Interviewer: The target is Immunity protein 8 from Nitrobacteraceae: MKAKVYEGQRTIDGVAVTVDGRTLSTYEEIEQFARTGFEWSYEGEAPRQLAFALLFDHCGDKEIARALSEPFMRSIVANFDNDWALDSNDLDVTITALTNH

The starting nanobody, numbered sequentially, is: EVQLLESGGGEVQPGGSLRLSCAASGFTFSDYHMSWYRQAPGKQREWVSIILIGDGTSYAESVKGRFTISRDNAKNTLYLQMSSLRAEDTAVYYCARIDISGAKISLLLAAQYWGQGTLVTVKP

Structure prediction before any mutation:
Amino acid sequence: MKAKVYEGQRTIDGVAVTVDGRTLSTYEEIEQFARTGFEWSYEGEAPRQLAFALLFDHCGDKEIARALSEPFMRSIVANFDNDWALDSNDLDVTITALTNH
Amino acid sequence: EVQLLESGGGEVQPGGSLRLSCAASGFTFSDYHMSWYRQAPGKQREWVSIILIGDGTSYAESVKGRFTISRDNAKNTLYLQMSSLRAEDTAVYYCARIDISGAKISLLLAAQYWGQGTLVTVKP
């Protein structure tokens, strides 16, 4: 499995979210939670869109990404600071933890 | 002041069991993801297990099925129940609080607060 690095930054030009240095798709054509793009550091539709995009880009499974988008948003995305990074291992660990109670 | 104090280490025979504890103070324990790490002699520190705020858990492949992480929020205590111990489990075990803020390469598994550790020795 190839490791990816996801990064988010708040810049003077707005938010930027990348995967290995390339712009991360919102994947709203797969499942849409927000019409306004990505956000983080709170709970809401735009942070849920970011959670979905991270999960879907990582695992490629729409139903897993949809099902986990809310708990991933609450646990991870809502707690991001202005700048953040996650890698594929962080996503694996979190997906497993969110499915085991 | 954030403080984490591990205990429960000791010598054990292969196949044996130990329960590690981590007493936490100086923060609202229930508001944080918590993790165990270990460091064997001459090796890099490695992640062992995490428990999320909602009590979801995940484990490193090398310990899956043998170790169980848990927490008691009323006692501000994190636990690691270890079973079926093997010689390769010999290490100093560290309790860690997980902060997921700031720009880092691997934010979730890059713990910033940990205790001094407790030694587990599995005899050959």
């Amino acid at each position: 499995m190839k490791a990816k690095v996801y990064e988010g930054q708040r810049t003077i030009d707005g938010v930027a979210v990348t995967v290995d240095g390339r712009t991360l798709s919102t994947y709203e054509e797969i499942e849409q939670f927000a019409r306004t793009g990505f956000e983080w550091s709170y709970e809401g539709e735009a942070p849920r869109q970011l959670a979905f995009a991270l999960l879907f880009d990582h695992c490629g499974d729409k139903e897993i990404a949809r099902a986990l988008s809310e708990p991933f948003m609450r646990s991870i995305v809502a707690n991001f600071d202005n700048d953040w990074a996650l890698d594929s291992n962080d996503l694996d660990v979190t997906i497993t933890a969110l499915t085991n109670h | 002041e954030v403080q984490l104090l591990e205990s429960g280490g000791g010598e054990v025979q292969p196949g044996g069991s130990l329960r590690l504890s981590c007493a936490a103070s100086g923060f609202t324990f229930s508001d944080y993801h918590m993790s165990w790490y270990r460091q064997a002699p001459g090796k890099q520190r490695e992640w062992v297990s995490i428990i999320l705020i909602g009590d979801g858990t995940s484990y490193a492949e090398s310990v899956k099925g043998r170790f169980t992480i848990s927490r008691d929020n009323a006692k501000n205590t994190l636990y690691l129940q270890m079973s079926s111990l093997r010689a390769e489990d010999t290490a100093v075990y560290y309790c860690a609080r997980i902060d997921i803020s700031g720009a880092k390469i691997s934010l979730l598994l890059a713990a910033q607060y940990w205790g001094q550790g407790t030694l587990v020795t599995v005899k050959p």

Designer: All structures and binding effects here are predictions, not measurements.

Interviewer: Binder Gly56 in CDR2 grazes target Ala97, Asn100 and His101, while CDR3's Leu109 has no lasting contact. Does G56L+L109F weaken or strengthen binding?

Designer: It greatly weakens predicted binding, leaving no reliable pose. Leucine may crowd the target, though either mutation could be responsible.

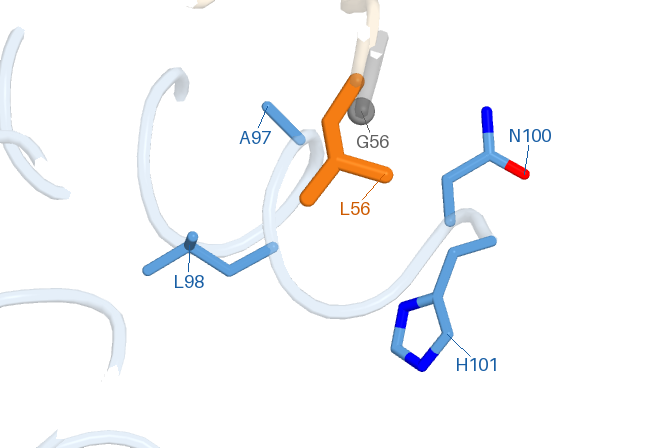
G56L near target Ala97, Leu98 and His101, with the old residue gray, the new orange and the target blue. Each close-up shows one of several predicted models, with close polar atoms joined by dashes; only those that persist from model to model count as bonds in the text.

Interviewer: Binder Ile50 brushes target Val93. Would you expect I50A to destabilise the complex?

Designer: Yes, probably severely; no convincing arrangement emerges. So light a contact hardly explains that, but isoleucine may support the nanobody's own binding face.

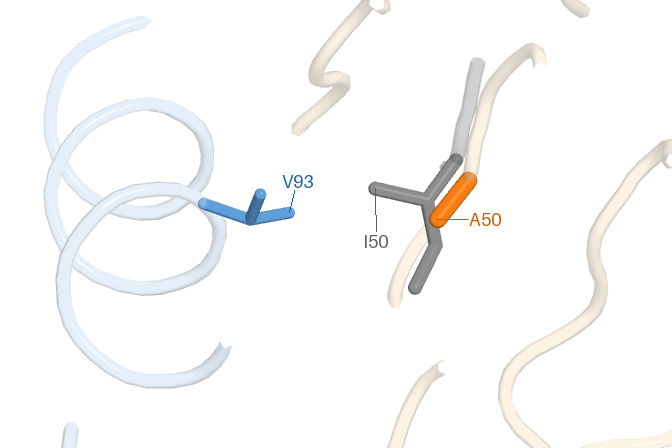
I50A beside target Val93.

Interviewer: G56V+T57S changes the glycine near target Ala97, and binder Thr57, which forms a backbone hydrogen bond with target Asn100. Briefly, what is the expected effect?

Designer: Binding is expected to diminish sharply, with no dependable pose. Branched valine may fit poorly, though serine could contribute.

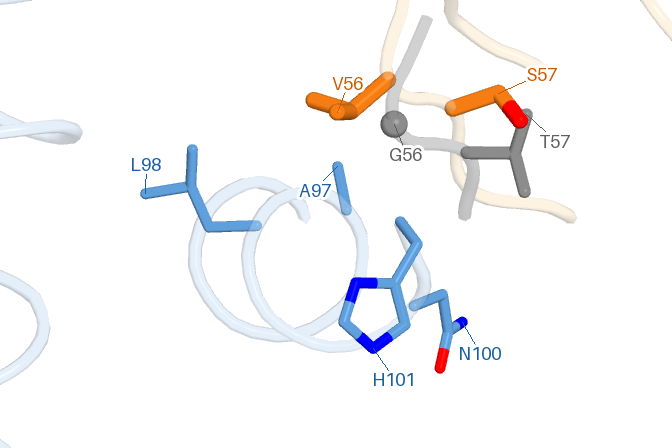
G56V+T57S near target Ala97, Asn100 and His101.

Interviewer: Binder Ser58 hydrogen-bonds to target Val93's backbone and rests against Val93, Thr96 and Ala97. Does S58G reduce affinity?

Designer: Yes, predicted affinity falls steeply, and the placement becomes uncertain. Glycine lacks the hydroxyl that probably anchors CDR2 to this helix.

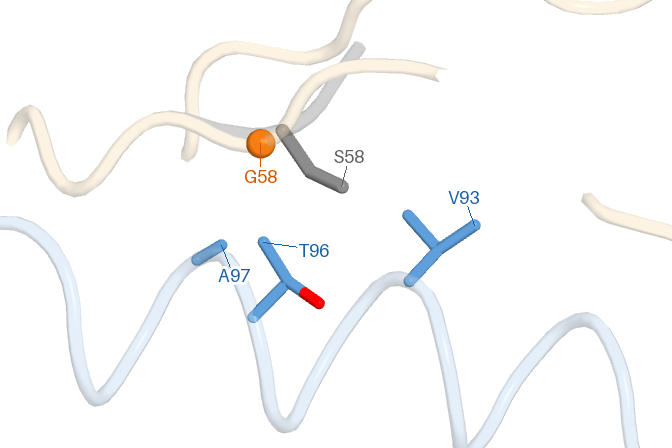
S58G beside target Val93, Thr96 and Ala97.

Interviewer: Suppose L52V+S58T replaces that serine and binder Leu52, which lies against target Ala97 and Leu98. Is the binder poorer?

Designer: Yes, it is predicted to be far poorer, without a settled pose. Both new side chains branch near the backbone, which may disturb the fit against the helix.

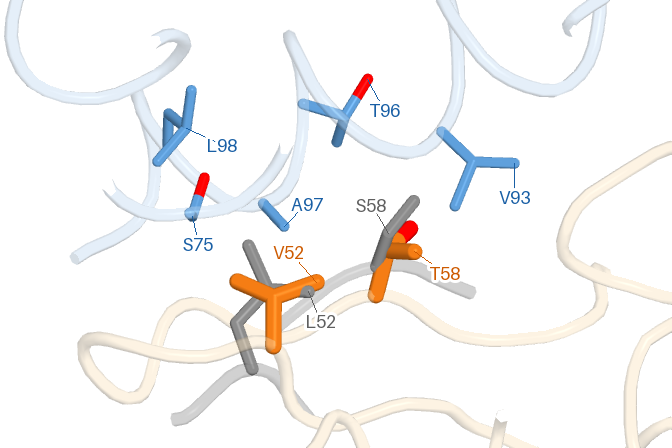
L52V+S58T near target Val93, Ala97 and Leu98.

Interviewer: Binder Gly54 and Gly56 skim target His101, Ser101 meets target Asp81, and Leu107 grazes target Ala85, Leu86 and Asp90. Evaluate G54A+G56I+S101G+L107I against the best design so far.

Designer: It probably underperforms by a wide margin. With four mutations and no trustworthy pose, the cause is unclear.

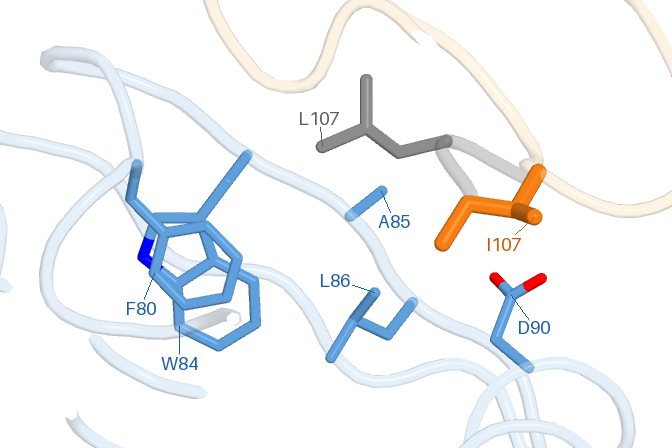
L107I overlaid on the earlier pose, near target Ala85, Leu86 and Asp90.

Interviewer: CDR3's Ala103 only just reaches target Asp83 and Trp84. Does A103N weaken or strengthen binding?

Designer: Neither; predicted binding is about steady, so the starting design stays. Asparagine finds no stable partner, suggesting a peripheral position, although binder Leu107 now leans on target Leu86.

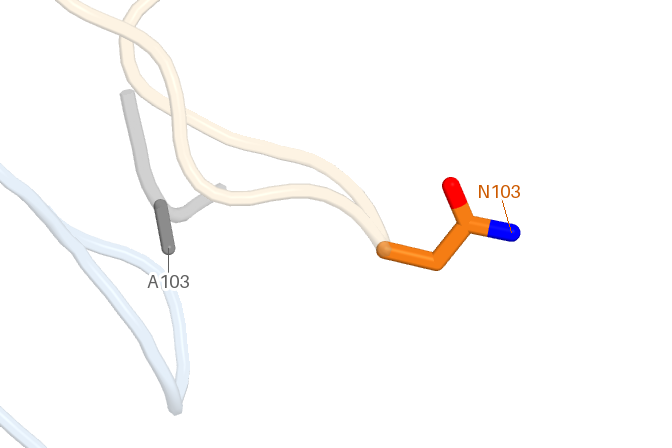
A103N with the old binder overlaid on the new pose, and no target residue close enough to draw.

Interviewer: Binder Leu108 sits against target Val93, which Ile50 also brushes. Would you expect I50H+L108R to destabilise the complex?

Designer: Yes, it is predicted to be much less stable, with no clear binding geometry. Polar histidine and charged arginine probably make poor partners for a hydrophobic valine.

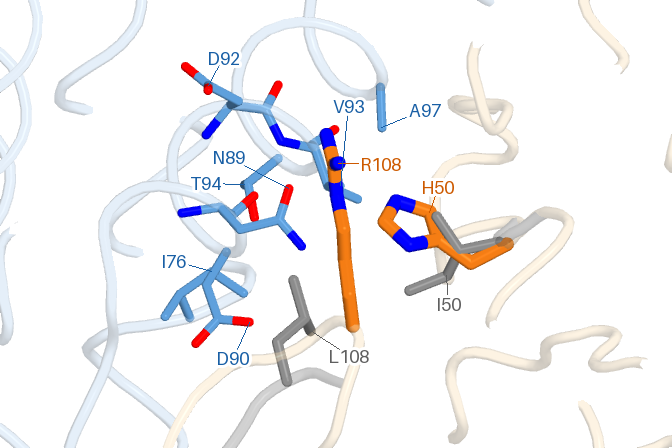
I50H+L108R overlaid on the earlier pose, near target Asp90 and Val93.

Interviewer: G56A replaces the glycine grazing target Ala97, Asn100 and His101. In short, what should happen?

Designer: It is expected to enhance binding greatly, and this mutant becomes the best design so far. Ala56 nestles against target Ala97, Leu98 and His101. Binder Ile53 meets target Asn79, and the backbones of Ile53 and Gly54 hydrogen-bond to target Ser75 and His101, respectively. Binder His33 loses its bond to target Ser75, and Leu52 its packing. A methyl group seems to fill a space where the larger substitutions may not fit.

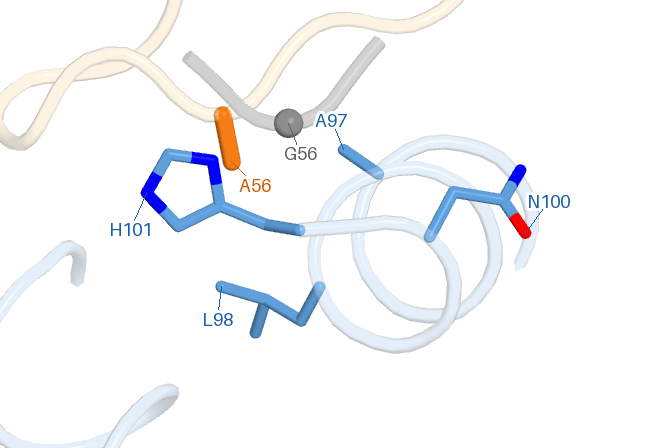
G56A beside target Ala97, Leu98 and His101.

Interviewer: I53S+G54T+I100S+K104Q alters both newly bonded residues, plus binder Ile100, now against target Phe80, and Lys104, skimming target Ala85. Does it reduce affinity?

Designer: Yes, computed affinity drops sharply, and no credible pose remains. Losing two hydrophobic side chains or a flexible glycine could explain it.

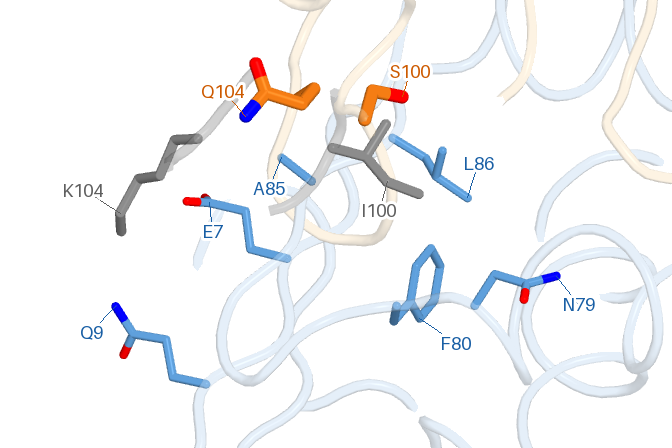
I100S+K104Q overlaid on the earlier pose, near target Phe80 and Ala85.

Interviewer: Suppose I100L alone changes the isoleucine touching target Phe80. Does that make a poorer binder?

Designer: Yes, a poorer one in the prediction. Leucine only grazes target Ile76 and Asn79; its different branching apparently costs the Phe80 contact in this background.

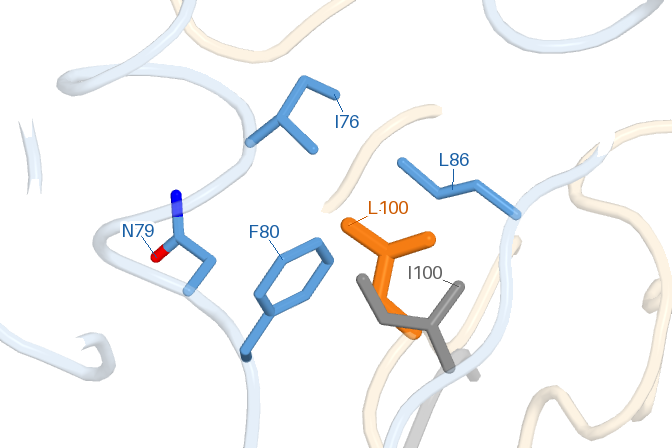
I100L near target Ile76, Asn79 and Phe80.

Interviewer: Binder Ser58 still bonds to target Val93's backbone and touches Val93 and Ala97. Evaluate S58W against the best design so far.

Designer: It probably underperforms badly, and no reliable placement emerges. Tryptophan removes the hydroxyl and is likely too bulky so close to the helix.

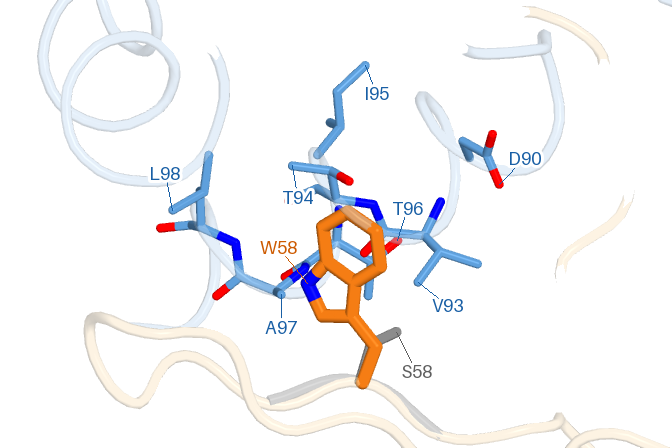
S58W overlaid on the earlier pose, near target Val93, Thr96 and Ala97.

Interviewer: Binder Asp31 has no regular partner, Ile100 meets target Phe80, Ile105 brushes target Ala85, and Leu107 touches target Asp90, bonding to it through its own backbone. Does D31N+I100L+I105K+L107F weaken or strengthen binding?

Designer: It strengthens predicted binding, and all four mutations are kept. Leu100 contacts target Ile76, Asn79 and Phe80, while Phe107 holds on to target Asp90 and adds Ile76 and Leu86. Lys105 lies against target Val5 and pairs backbones with target Asp87; Asn31 stays free. Binder His33 regains its bond and Leu52 some packing, while Ile53 loses its contacts. Since I100L alone does worse, its companions presumably compensate, perhaps through phenylalanine filling the same hydrophobic patch.

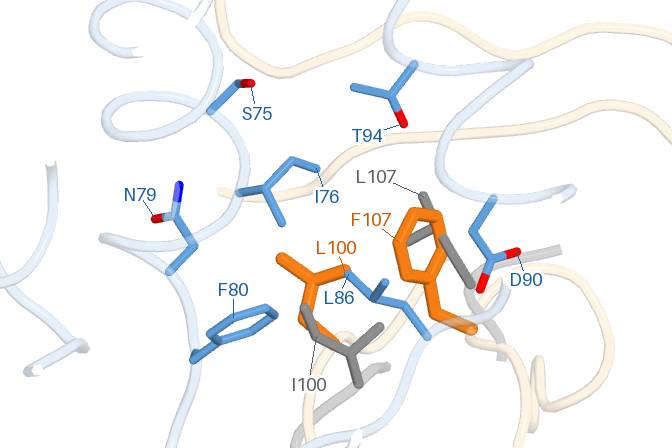
I100L+L107F near target Ile76, Phe80, Leu86 and Asp90.

Interviewer: Binder His33 in CDR1 bonds to target Ser75's backbone and rests against Ser75 and Ile76, while binder Gln112 has no consistent contact. Would you expect H33L+Q112K to destabilise the complex?

Designer: No, the modelled complex is likely stabilised, and both mutations are carried forward. Leu33 only skims target Ser75 and Ile76, and Lys112 finds no steady partner. However, binder Ile53 recovers its backbone bond to target Ser75 and its contact with Asn79. Removing histidine may let CDR2 settle closer, though neither mutation is tested alone.

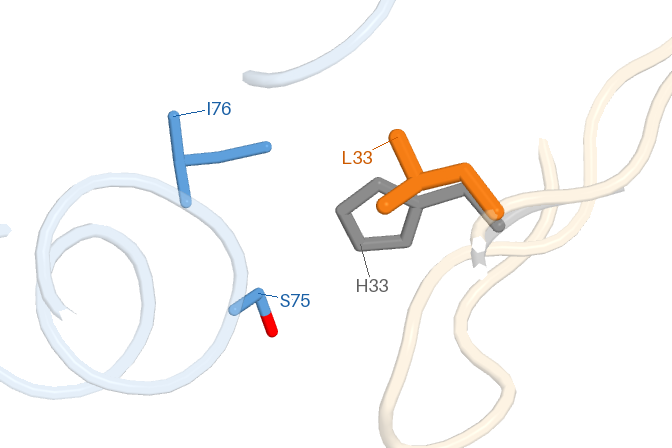
H33L beside target Ser75 and Ile76.

Interviewer: I50V+S58Y+S101T+L109Y changes binder Ile50 and Ser58 at target Val93, binder Ser101, which bonds to target Asp81's backbone, and binder Leu109, now grazing target Asp87. Briefly, what is the expected effect?

Designer: Binding is expected to diminish greatly. Val50 still brushes target Val93, Tyr58 lies against target Val93 and Thr96, and Thr101 touches target Asp81, but both serine hydrogen bonds disappear. Tyr109 has no lasting contact, and binder Trp47, Ser106 and Leu108 lose packing against target Val93, Asp87 and Asp90, respectively. Bulky Tyr58 may wedge the surfaces apart, although the other mutations could contribute.

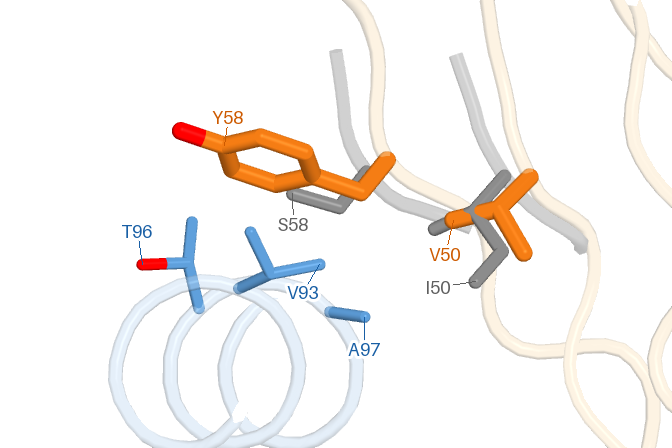
I50V+S58Y near target Val93, Thr96 and Ala97.

Interviewer: N31R+L100F+K105A+F107L replaces the binder's unengaged Asn31, its Leu100 against target Ile76, Asn79 and Phe80, its Lys105 at target Val5 and Asp87, and its Phe107 at target Leu86 and Asp90. Does it reduce affinity?

Designer: Yes, predicted affinity falls a long way. Arg31 just reaches target Asn79, and Phe100 meets target Ile76, Phe80 and Leu86. Ala105 merely grazes target Ala85, and Leu107 keeps target Asp90 but loses Leu86. Binder Ser101 loses its hydrogen bond, and Ser106 and Leu108 some packing. Moving the aromatic ring and shortening position 105 may together unseat CDR3.

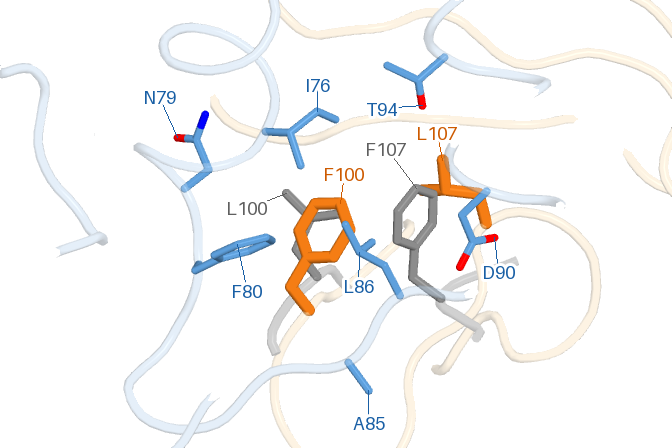
L100F+F107L near target Ile76, Phe80, Leu86 and Asp90.

Interviewer: Which design is best overall?

Designer: The one carrying D31N+H33L+G56A+I100L+I105K+L107F+Q112K, which is predicted to bind far better than the start and has a confidently modelled interface.

Its sequence is: EVQLLESGGGEVQPGGSLRLSCAASGFTFSNYLMSWYRQAPGKQREWVSIILIGDATSYAESVKGRFTISRDNAKNTLYLQMSSLRAEDTAVYYCARIDLSGAKKSFLLAAKYWGQGTLVTVKP

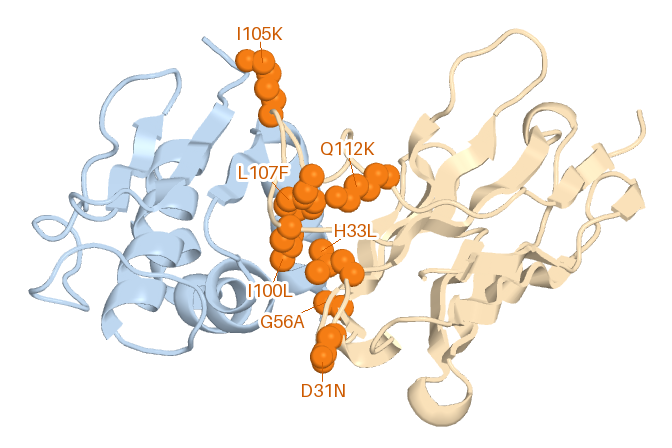
The final complex, with the target pale blue, the binder pale orange and the side chains that differ from the start as orange spheres.

Interviewer: What does this target want from a binder?

Designer: The predictions favor a close fit along the target helix bearing Val93, Ala97 and Leu98. On the binder, that means alanine at 56, serine's small hydroxyl at 58, and hydrophobic Trp47, Ile50, Leu52 and Leu108 around them, with Ile53 and Gly54 supplying backbone hydrogen bonds.

In CDR3, they favor Leu100, Lys105 and Phe107 as a set, covering target Ile76, Phe80 and Leu86 and pairing with the strand at Asp87. Binder Ser101 bonds to target Asp81, while Ser106 and the backbones of Phe107 and Leu108 hold target Asp90.

They argue against large side chains at 56, replacing Ser58, trimming Ile50, using I100L on its own, and swapping the hydrophobic neighbours of target Val93 for polar residues. Several of those warnings come from combined mutations, so the blame on any one position is tentative.